Fitting a nanobody to a bacterial YdhG-like protein

A tyrosine sits on a helix of a bacterial YdhG-like domain-containing protein, offering a ring to lean on and a hydroxyl for hydrogen bonds. Around it, helices and loops form the site for this nanobody.

Target: MTIIANYIRQQPQHQTQLTEIYQAILAVVPQETTEKIAYGMPTFYLNGNLVHFAAAKQHLGFYPTPSAIQRFSKELRPFKTSKGAIQFPYTQELPLSLIQEIVKFRVQENMKTGSH

Starting nanobody: QVQLQESGGGLVQAGGSLRLSCAASGRSGRPLAMGWYRQAPGKEREFVATINVIEIANYADSVKGRFTISRDNAKNTVYLQMNSLKPEDTAVYYCAANYKFNYGSPRNERLYDYWGQGTQVTVSS

In silico complex, binder last:
């Protein structure tokens, strides 16, 4: 069991939404992407931290970096955002297609800064 | 493209055990779900077991308590441990994999875009 899968299994109250975002990210990242815990959060790593997510009390937190939030600011209008964080309320369906586009953008950023 | 390679089938006496393996290769990324289906002669292919990325398994009622599905995400490989085998378990066992997110039931055969060639399991009485 991976470290993120273990985190999700420890969150039965929000397991469905956490599993959804985990699967959505996995579907769009390269095979060499790895998993770790950073800042106490599930983290995808690809030539640096890629994105983070975590269960909060009232929302799923998604942390794709400030550059991604700026790039997708129009699409993110329905959601509460800060410099590096997006809040997805548990009372609503996750915008999984938008999350996937944000992650694809982050993959491109990280691949450009680390030629392999 | 994606290739699914099954192994571990064979002939076994009733009450015996077999362990099936299926490795996915040919594409980057990790399958979101992997599973096993089986088809006996003259019958429709039927669901046996599936497992998702957080290792939550689902089983057909006919195999619960006897079969155990597991996965190794590092190797993109799924396993089916089959214990207490019965003649009714005789079938070709197919590995299936899904890489696309969707909301469908994990038991739904249409969820799985990629299928192996199958491995024969024969349980003699």
């Amino acid at each position: 069991m991976t470290i993120i899968a273990n985190y999700i299994r420890q969150q039965p109250q929000h397991q469905t939404q956490l599993t959804e975002i985990y699967q959505a990210i996995l579907a769009v990242v390269p095979q060499e992407t790895t998993e770790k815990i950073a800042y106490g959060m599930p983290t995808f790593y690809l030539n640096g931290n890629l994105v983070h997510f975590a269960a909060a009390k009232q929302h799923l937190g998604f942390y794709p970096t400030p550059s991604a939030i700026q790039r997708f600011s129009k699409e993110l209008r329905p959601f509460k955002t800060s410099k590096g964080a997006i809040q997805f309320p548990y009372t609503q369906e996750l915008p999984l297609s938008l999350i996937q586009e944000i992650v694809k953008f982050r993959v491109q950023e990280n691949m450009k800064t680390g030629s392999h | 493209q994606v290739q699914l390679q099954e192994s571990g089938g064979g002939l076994v006496q009733a009450g015996g055990s077999l362990r099936l393996s299926c490795a996915a290769s040919g594409r980057s990324g990790r399958p979101l779900a992997m599973g096993w289906y089986r088809q006996a002669p003259g019958k429709e292919r039927e669901f046996v077991a599936t497992i998702n990325v957080i290792e939550i398994a689902n089983y057909a009622d006919s195999v619960k308590g006897r079969f155990t599905i597991s996965r190794d995400n590092a190797k993109n490989t799924v396993y089916l441990q089959m214990n207490s085998l019965k003649p009714e378990d005789t079938a070709v066992y197919y590995c299936a994999a899904n890489y696309k997110f969707n909301y469908g039931s994990p038991r739904n055969e249409r969820l799985y875009d990629y299928w192996g060639q199958g491995t024969q399991v024969t349980v003699s009485s």

Every structure and outcome here is computed, with no affinity measurement behind it. Numbering is sequential along each chain rather than by an antibody scheme. Edits are always to the binder, and each variant builds on the running best, initially the starting design.

Q: Binder R27 in CDR1 grazes target Q31, while V53 in CDR2 rests on target Y22, Q23 and L26. What does R27L+V53L do?

A: It is predicted to destabilize the complex and is dropped. No reliable pose emerges, so contacts cannot explain the loss.

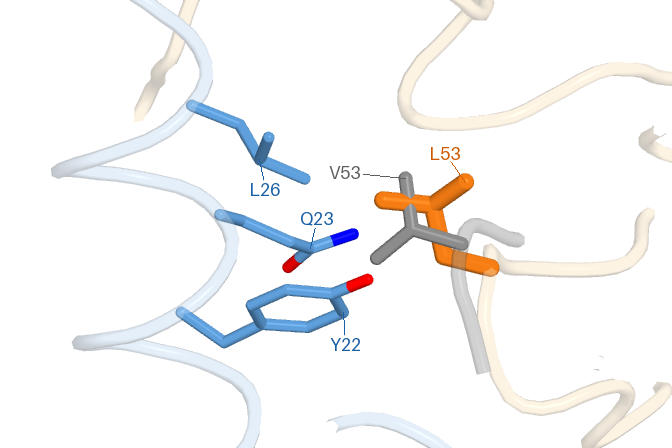
V53L beside target Y22, Q23 and L26, with the old side chain gray, the new one orange and target residues blue. The close-ups each come from a single predicted structure, whose polar contacts are dashed; the text follows the consensus of the predictions, so the two can differ.

Q: Binder I54 nestles among target A5, I8, Q15, T19 and Y22, with a backbone hydrogen bond to R9. Binder E55 bonds to the backbone of target M1. How does I54L+E55I fare?

A: The predicted effect is negative, and the pose is uncertain. Leucine's different branching may fit poorly, and isoleucine cannot supply glutamate's side-chain hydrogen bond.

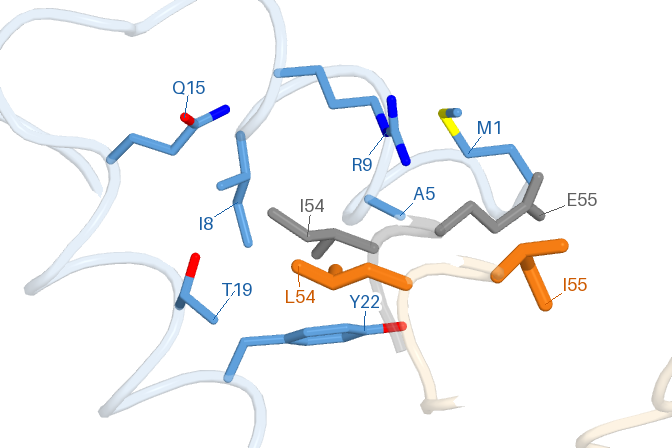
I54L+E55I with target M1, I8, R9 and Y22.

Q: Neither P31 nor A33 in the binder's CDR1 touches the target steadily. What comes of P31A+A33N?

A: A large predicted gain makes this the running best. Binder A31 still lacks steady contact and N33 only brushes target Q23, so contacts explain little. Removing proline might let the loop settle differently, but neither edit is tested alone.

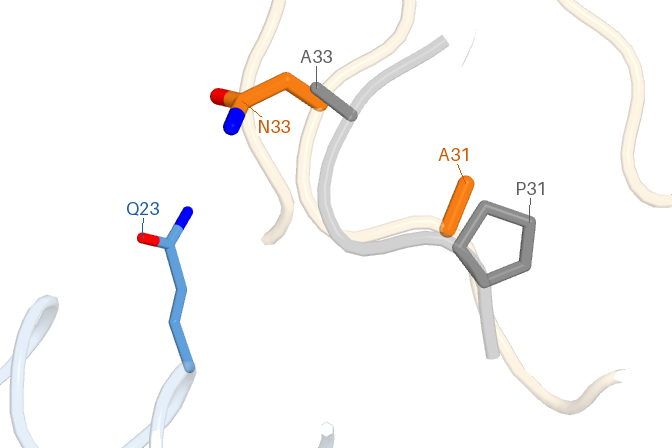
P31A+A33N near target Q23.

Q: In CDR3, binder Y99 skims target A27, and F101 lies against target E20, Q23, A24 and L96. What about Y99I+F101M?

A: The pair is predicted to be tolerated, and the running best stays. Binder I99 still skims target A27, while the methionine keeps only target E20 and Q23, suggesting that the ring's wider reach adds little.

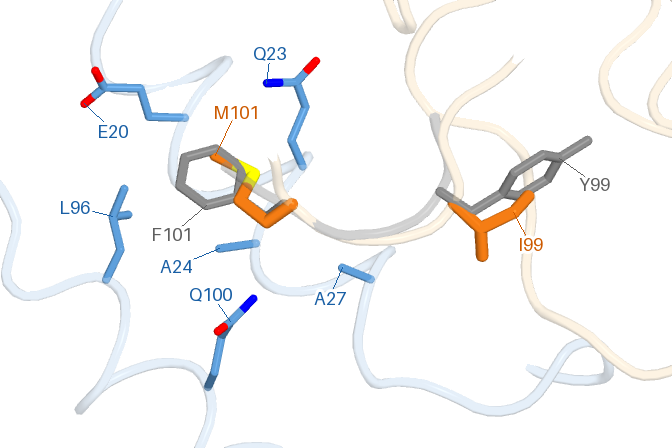
Y99I+F101M with target E20, Q23, A24, A27 and L96.

Q: Binder R30 hydrogen-bonds to target Y22 and forms a salt bridge with target E35; binder F101 covers the patch around target Q23. What follows from R30K+F101R?

A: The predicted loss is large, with no dependable pose. Lysine keeps the charge but lacks arginine's broad hydrogen-bonding head, which may matter, as may the added charge at 101.

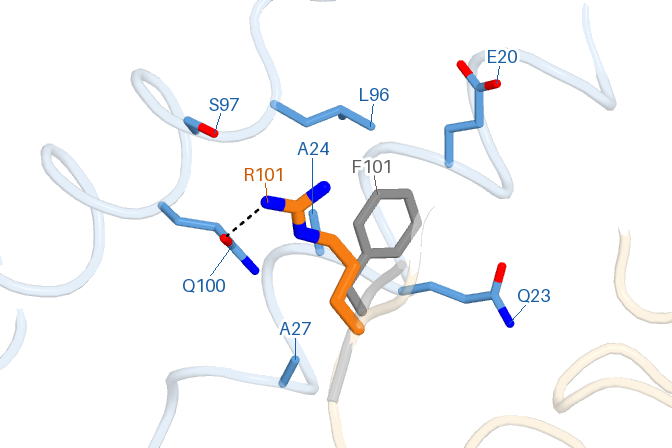
F101R with target E20, Q23, A24 and L96.

Q: Y99G+F101R removes the binder tyrosine near target A27 and the ring against target E20, Q23, A24 and L96. What happens?

A: The predicted effect is neutral, so neither edit is kept. The pose shifts, with binder R101 on target L96 and binder L32 easing off Q23. Binder R30 trades target Y22 and E35 for the backbone of target P30, Q31 and T33. Arginine can apparently fit at 101, casting suspicion on R30K earlier, though Y99G complicates the comparison.

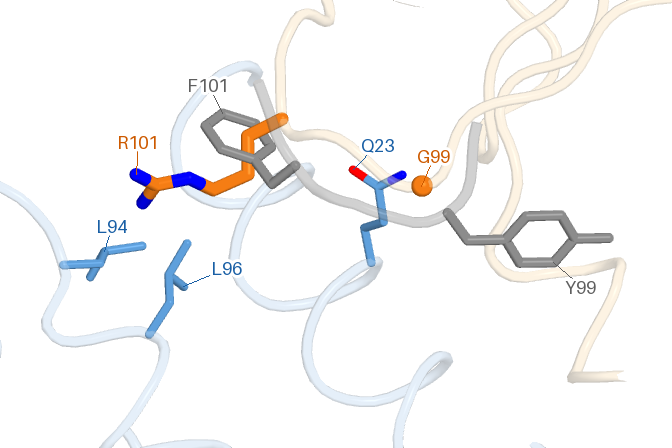
Y99G+F101R with target Q23, L94 and L96, the old binder laid onto the new pose.

Q: Binder G29 lightly meets target Q31, and binder N102 has no steady partner. How does G29I+N102T do?

A: It is predicted to stabilize the complex and becomes the running best. Neither new residue holds a steady contact, so the effect is probably indirect. Binder R30 leaves target Y22 and E35 to lie against target Q31 and bond to the backbone of P30 and Q31. Binder L32 loosens from target Q23.

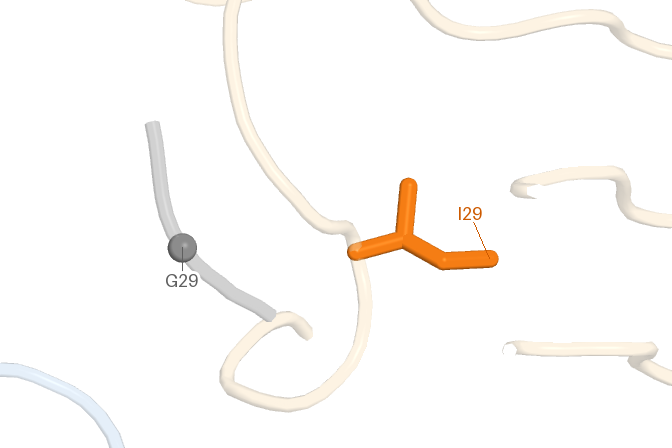
G29I, the old binder laid onto the new pose, with no target residue close enough to draw.

Q: Binder F101 now leans on target Q23, and Y103 on target E20. What does F101N+Y103Q change?

A: Predicted stability is about level, and the edits are set aside. The asparagine meets target E20 and the glutamine just reaches it, so neither ring seems essential.

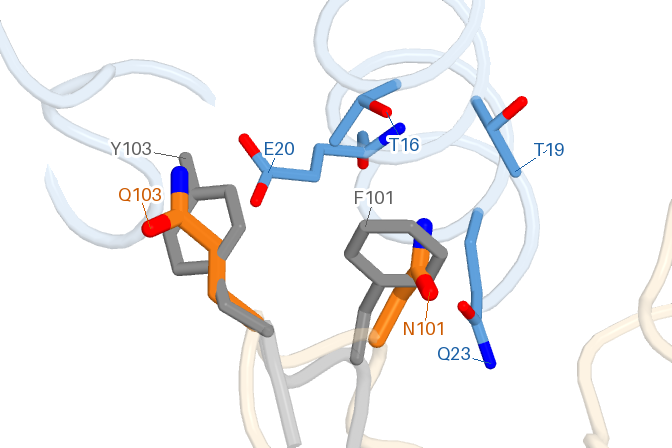
F101N+Y103Q with target T16, T19, E20 and Q23.

Q: With binder S28 grazing target Q31 and Y103 against target E20, what does S28T+Y103S bring?

A: There is no clear predicted gain or loss, and the running best stands. The threonine has no steady contact and the new serine brushes target T16, suggesting both positions are peripheral.

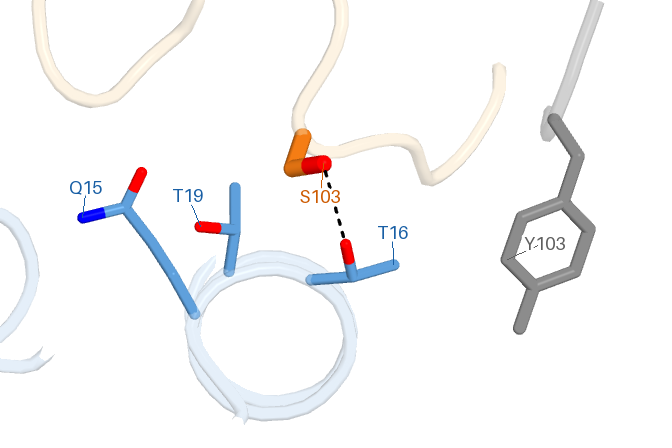
Y103S with target Q15, T16 and T19, the old binder laid onto the new pose.

Q: What if F101P+Y103S replaces the binder rings resting on target Q23 and E20?

A: This is predicted to be tolerated, but is not carried forward. Proline fits against target Q23, A24 and L96, while serine scarcely meets E20. This patch appears to accept very different shapes.

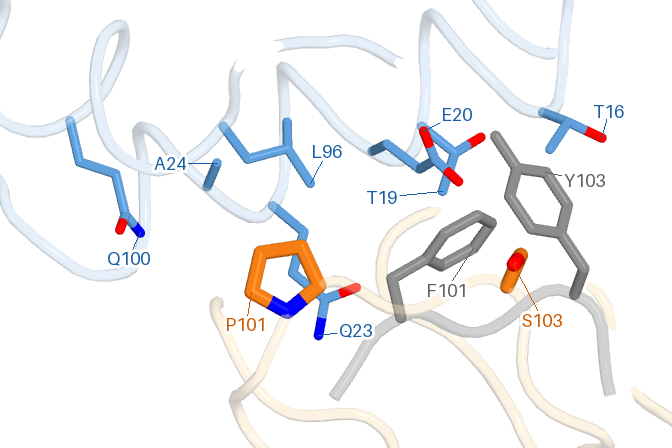
F101P+Y103S with target E20, Q23, A24 and L96.

Q: Binder S28 skims target Q31. Binder R30 lies along target L26 and Q31 and hydrogen-bonds to the backbone of V29, P30 and Q31. How does S28Y+R30S compare?

A: It is predicted to be damaging. The tyrosine gains packing and a hydrogen bond with target Q31, but the serine only grazes L26. Losing arginine's reach to the loop backbone probably outweighs the new contact.

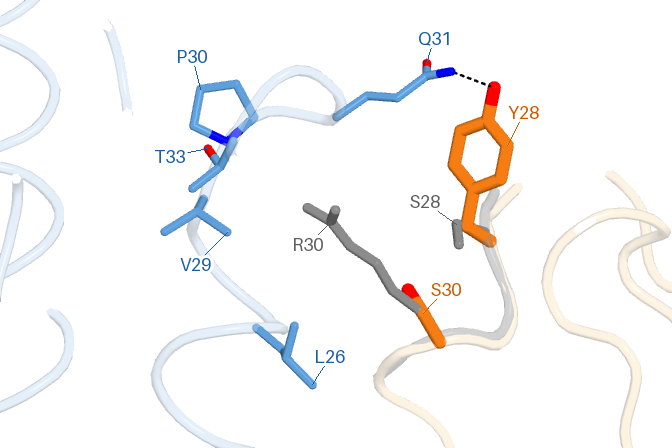
S28Y+R30S with target L26, V29, P30 and Q31.

Q: Binder I56 brushes target R9 and Q15, while F101 sits on target Q23. What results from I56Q+F101N?

A: The prediction hardly moves, leaving the running best in place. Glutamine hydrogen-bonds to target Q15, and asparagine has no steady partner. These changes may cancel, or both may matter little.

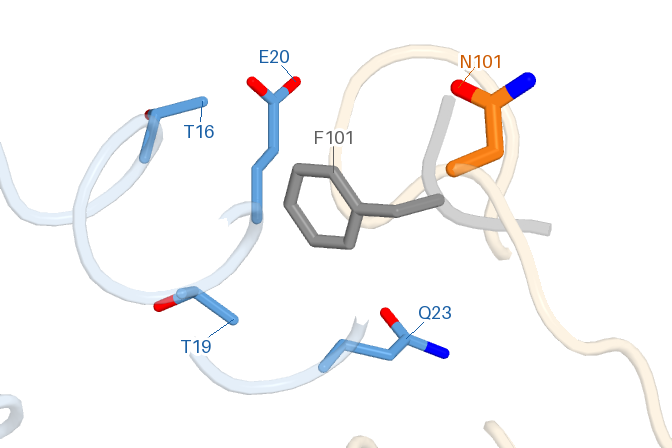
F101N with target T16, T19, E20 and Q23.

Q: Binder S28 is at the edge of target Q31, and I54 occupies the pocket of target A5, I8, R9, Q15, T19 and Y22. What about S28T+I54W?

A: It is predicted to destabilize the complex greatly, and no trustworthy pose is found. Since S28T was tolerated in another pair, the likelier cause is tryptophan overfilling the pocket.

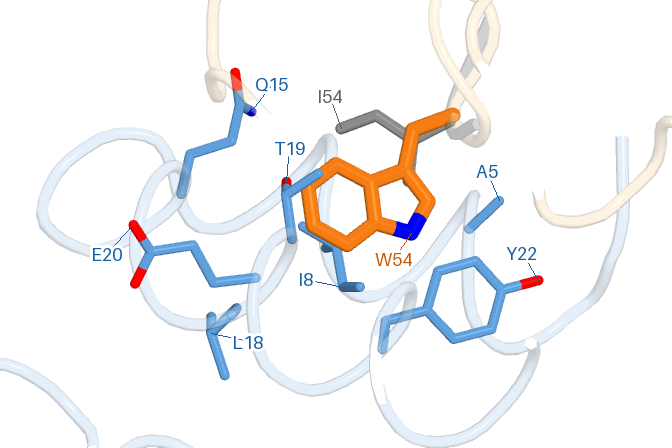
I54W with target A5, I8, Q15, T19 and Y22, the variant laid onto the earlier design's pose.

Q: Binder A31 now touches target L26 and A27 and makes a backbone hydrogen bond to target Q23, which binder N33 grazes. What does A31W+N33H do?

A: The result is a predicted loss. Tryptophan keeps alanine's contacts and histidine bonds to target Q23, but binder I54 loses target T19. Extra bulk in CDR1 may disturb the seating of CDR2.

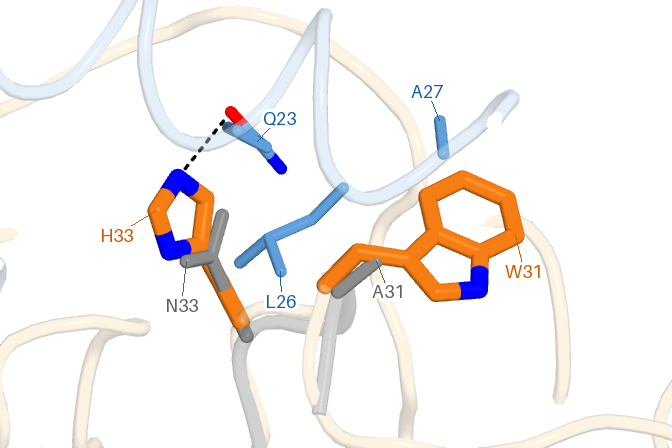
A31W+N33H with target Q23, L26 and A27.

Q: Binder I54 fills the pocket beside target Y22, and I56 lightly touches target R9 and Q15. Where does I54Y+I56D lead?

A: The predicted effect is strongly negative, with no reliable pose to inspect. An aromatic ring may again be too large for the pocket, although the aspartate could contribute.

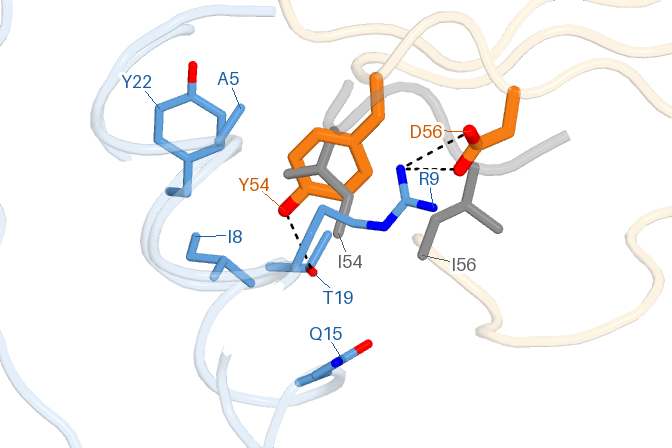
I54Y+I56D with target I8, R9, Q15 and Y22.

Q: Binder A31 sits against target Q23, L26 and A27, while L32 just reaches target Q23. How does A31I+L32H turn out?

A: It is predicted to be severely damaging. Both positions keep their contacts and binder I56 settles on target Q15, but binder R30 loses target L26 and its bonds to the P30 and Q31 backbone. The edits plausibly displace their arginine neighbour.

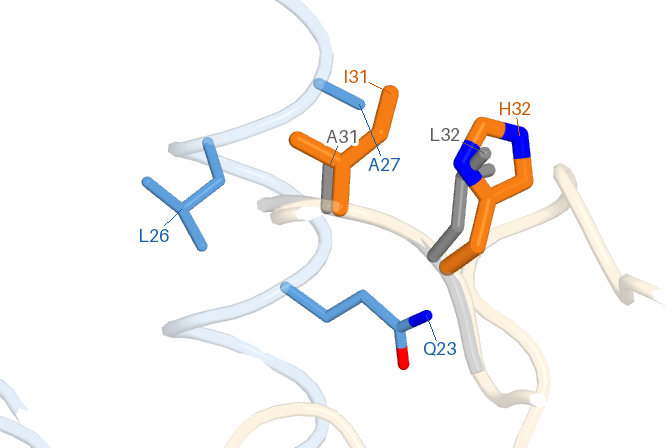
A31I+L32H with target Q23, L26 and A27.

The overall best carries G29I+P31A+A33N+N102T, a large predicted gain over the start, with a confidently modelled interface.

Final nanobody: QVQLQESGGGLVQAGGSLRLSCAASGRSIRALNMGWYRQAPGKEREFVATINVIEIANYADSVKGRFTISRDNAKNTVYLQMNSLKPEDTAVYYCAANYKFTYGSPRNERLYDYWGQGTQVTVSS

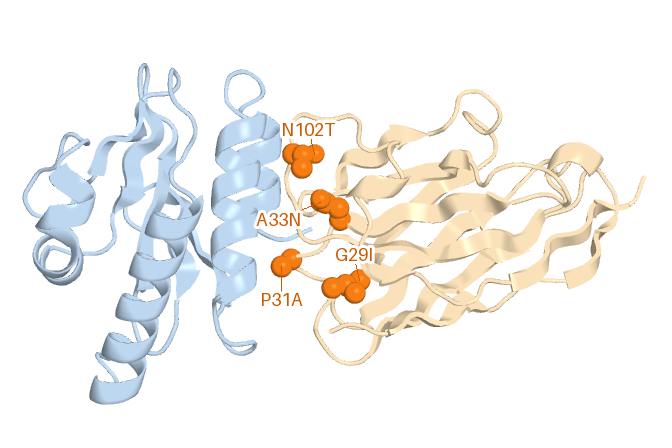
The final complex, target pale blue and binder pale orange, with side chains that differ from the start as orange spheres.

The predictions favor a compact, branched hydrophobic residue at binder position 54, with isoleucine filling the pocket beside target Y22. Flanking it, binder V53 covers target Y22 and Q23, and E55 hydrogen-bonds to target M1 and R9. In CDR1, they favor arginine at 30 to reach the backbone of target V29 to Q31, and a small alanine at 31 against target L26 and A27. The predicted gains come from pairs of edits with little direct contact, which suggests that loop shape matters too.

Binder positions 99, 101 and 103 accept varied side chains without predicted benefit. Paired edits leave individual blame uncertain, but the predictions argue against aromatic rings at 54, leucine swaps at 53 or 54, shorter replacements for R30, and added bulk around position 31.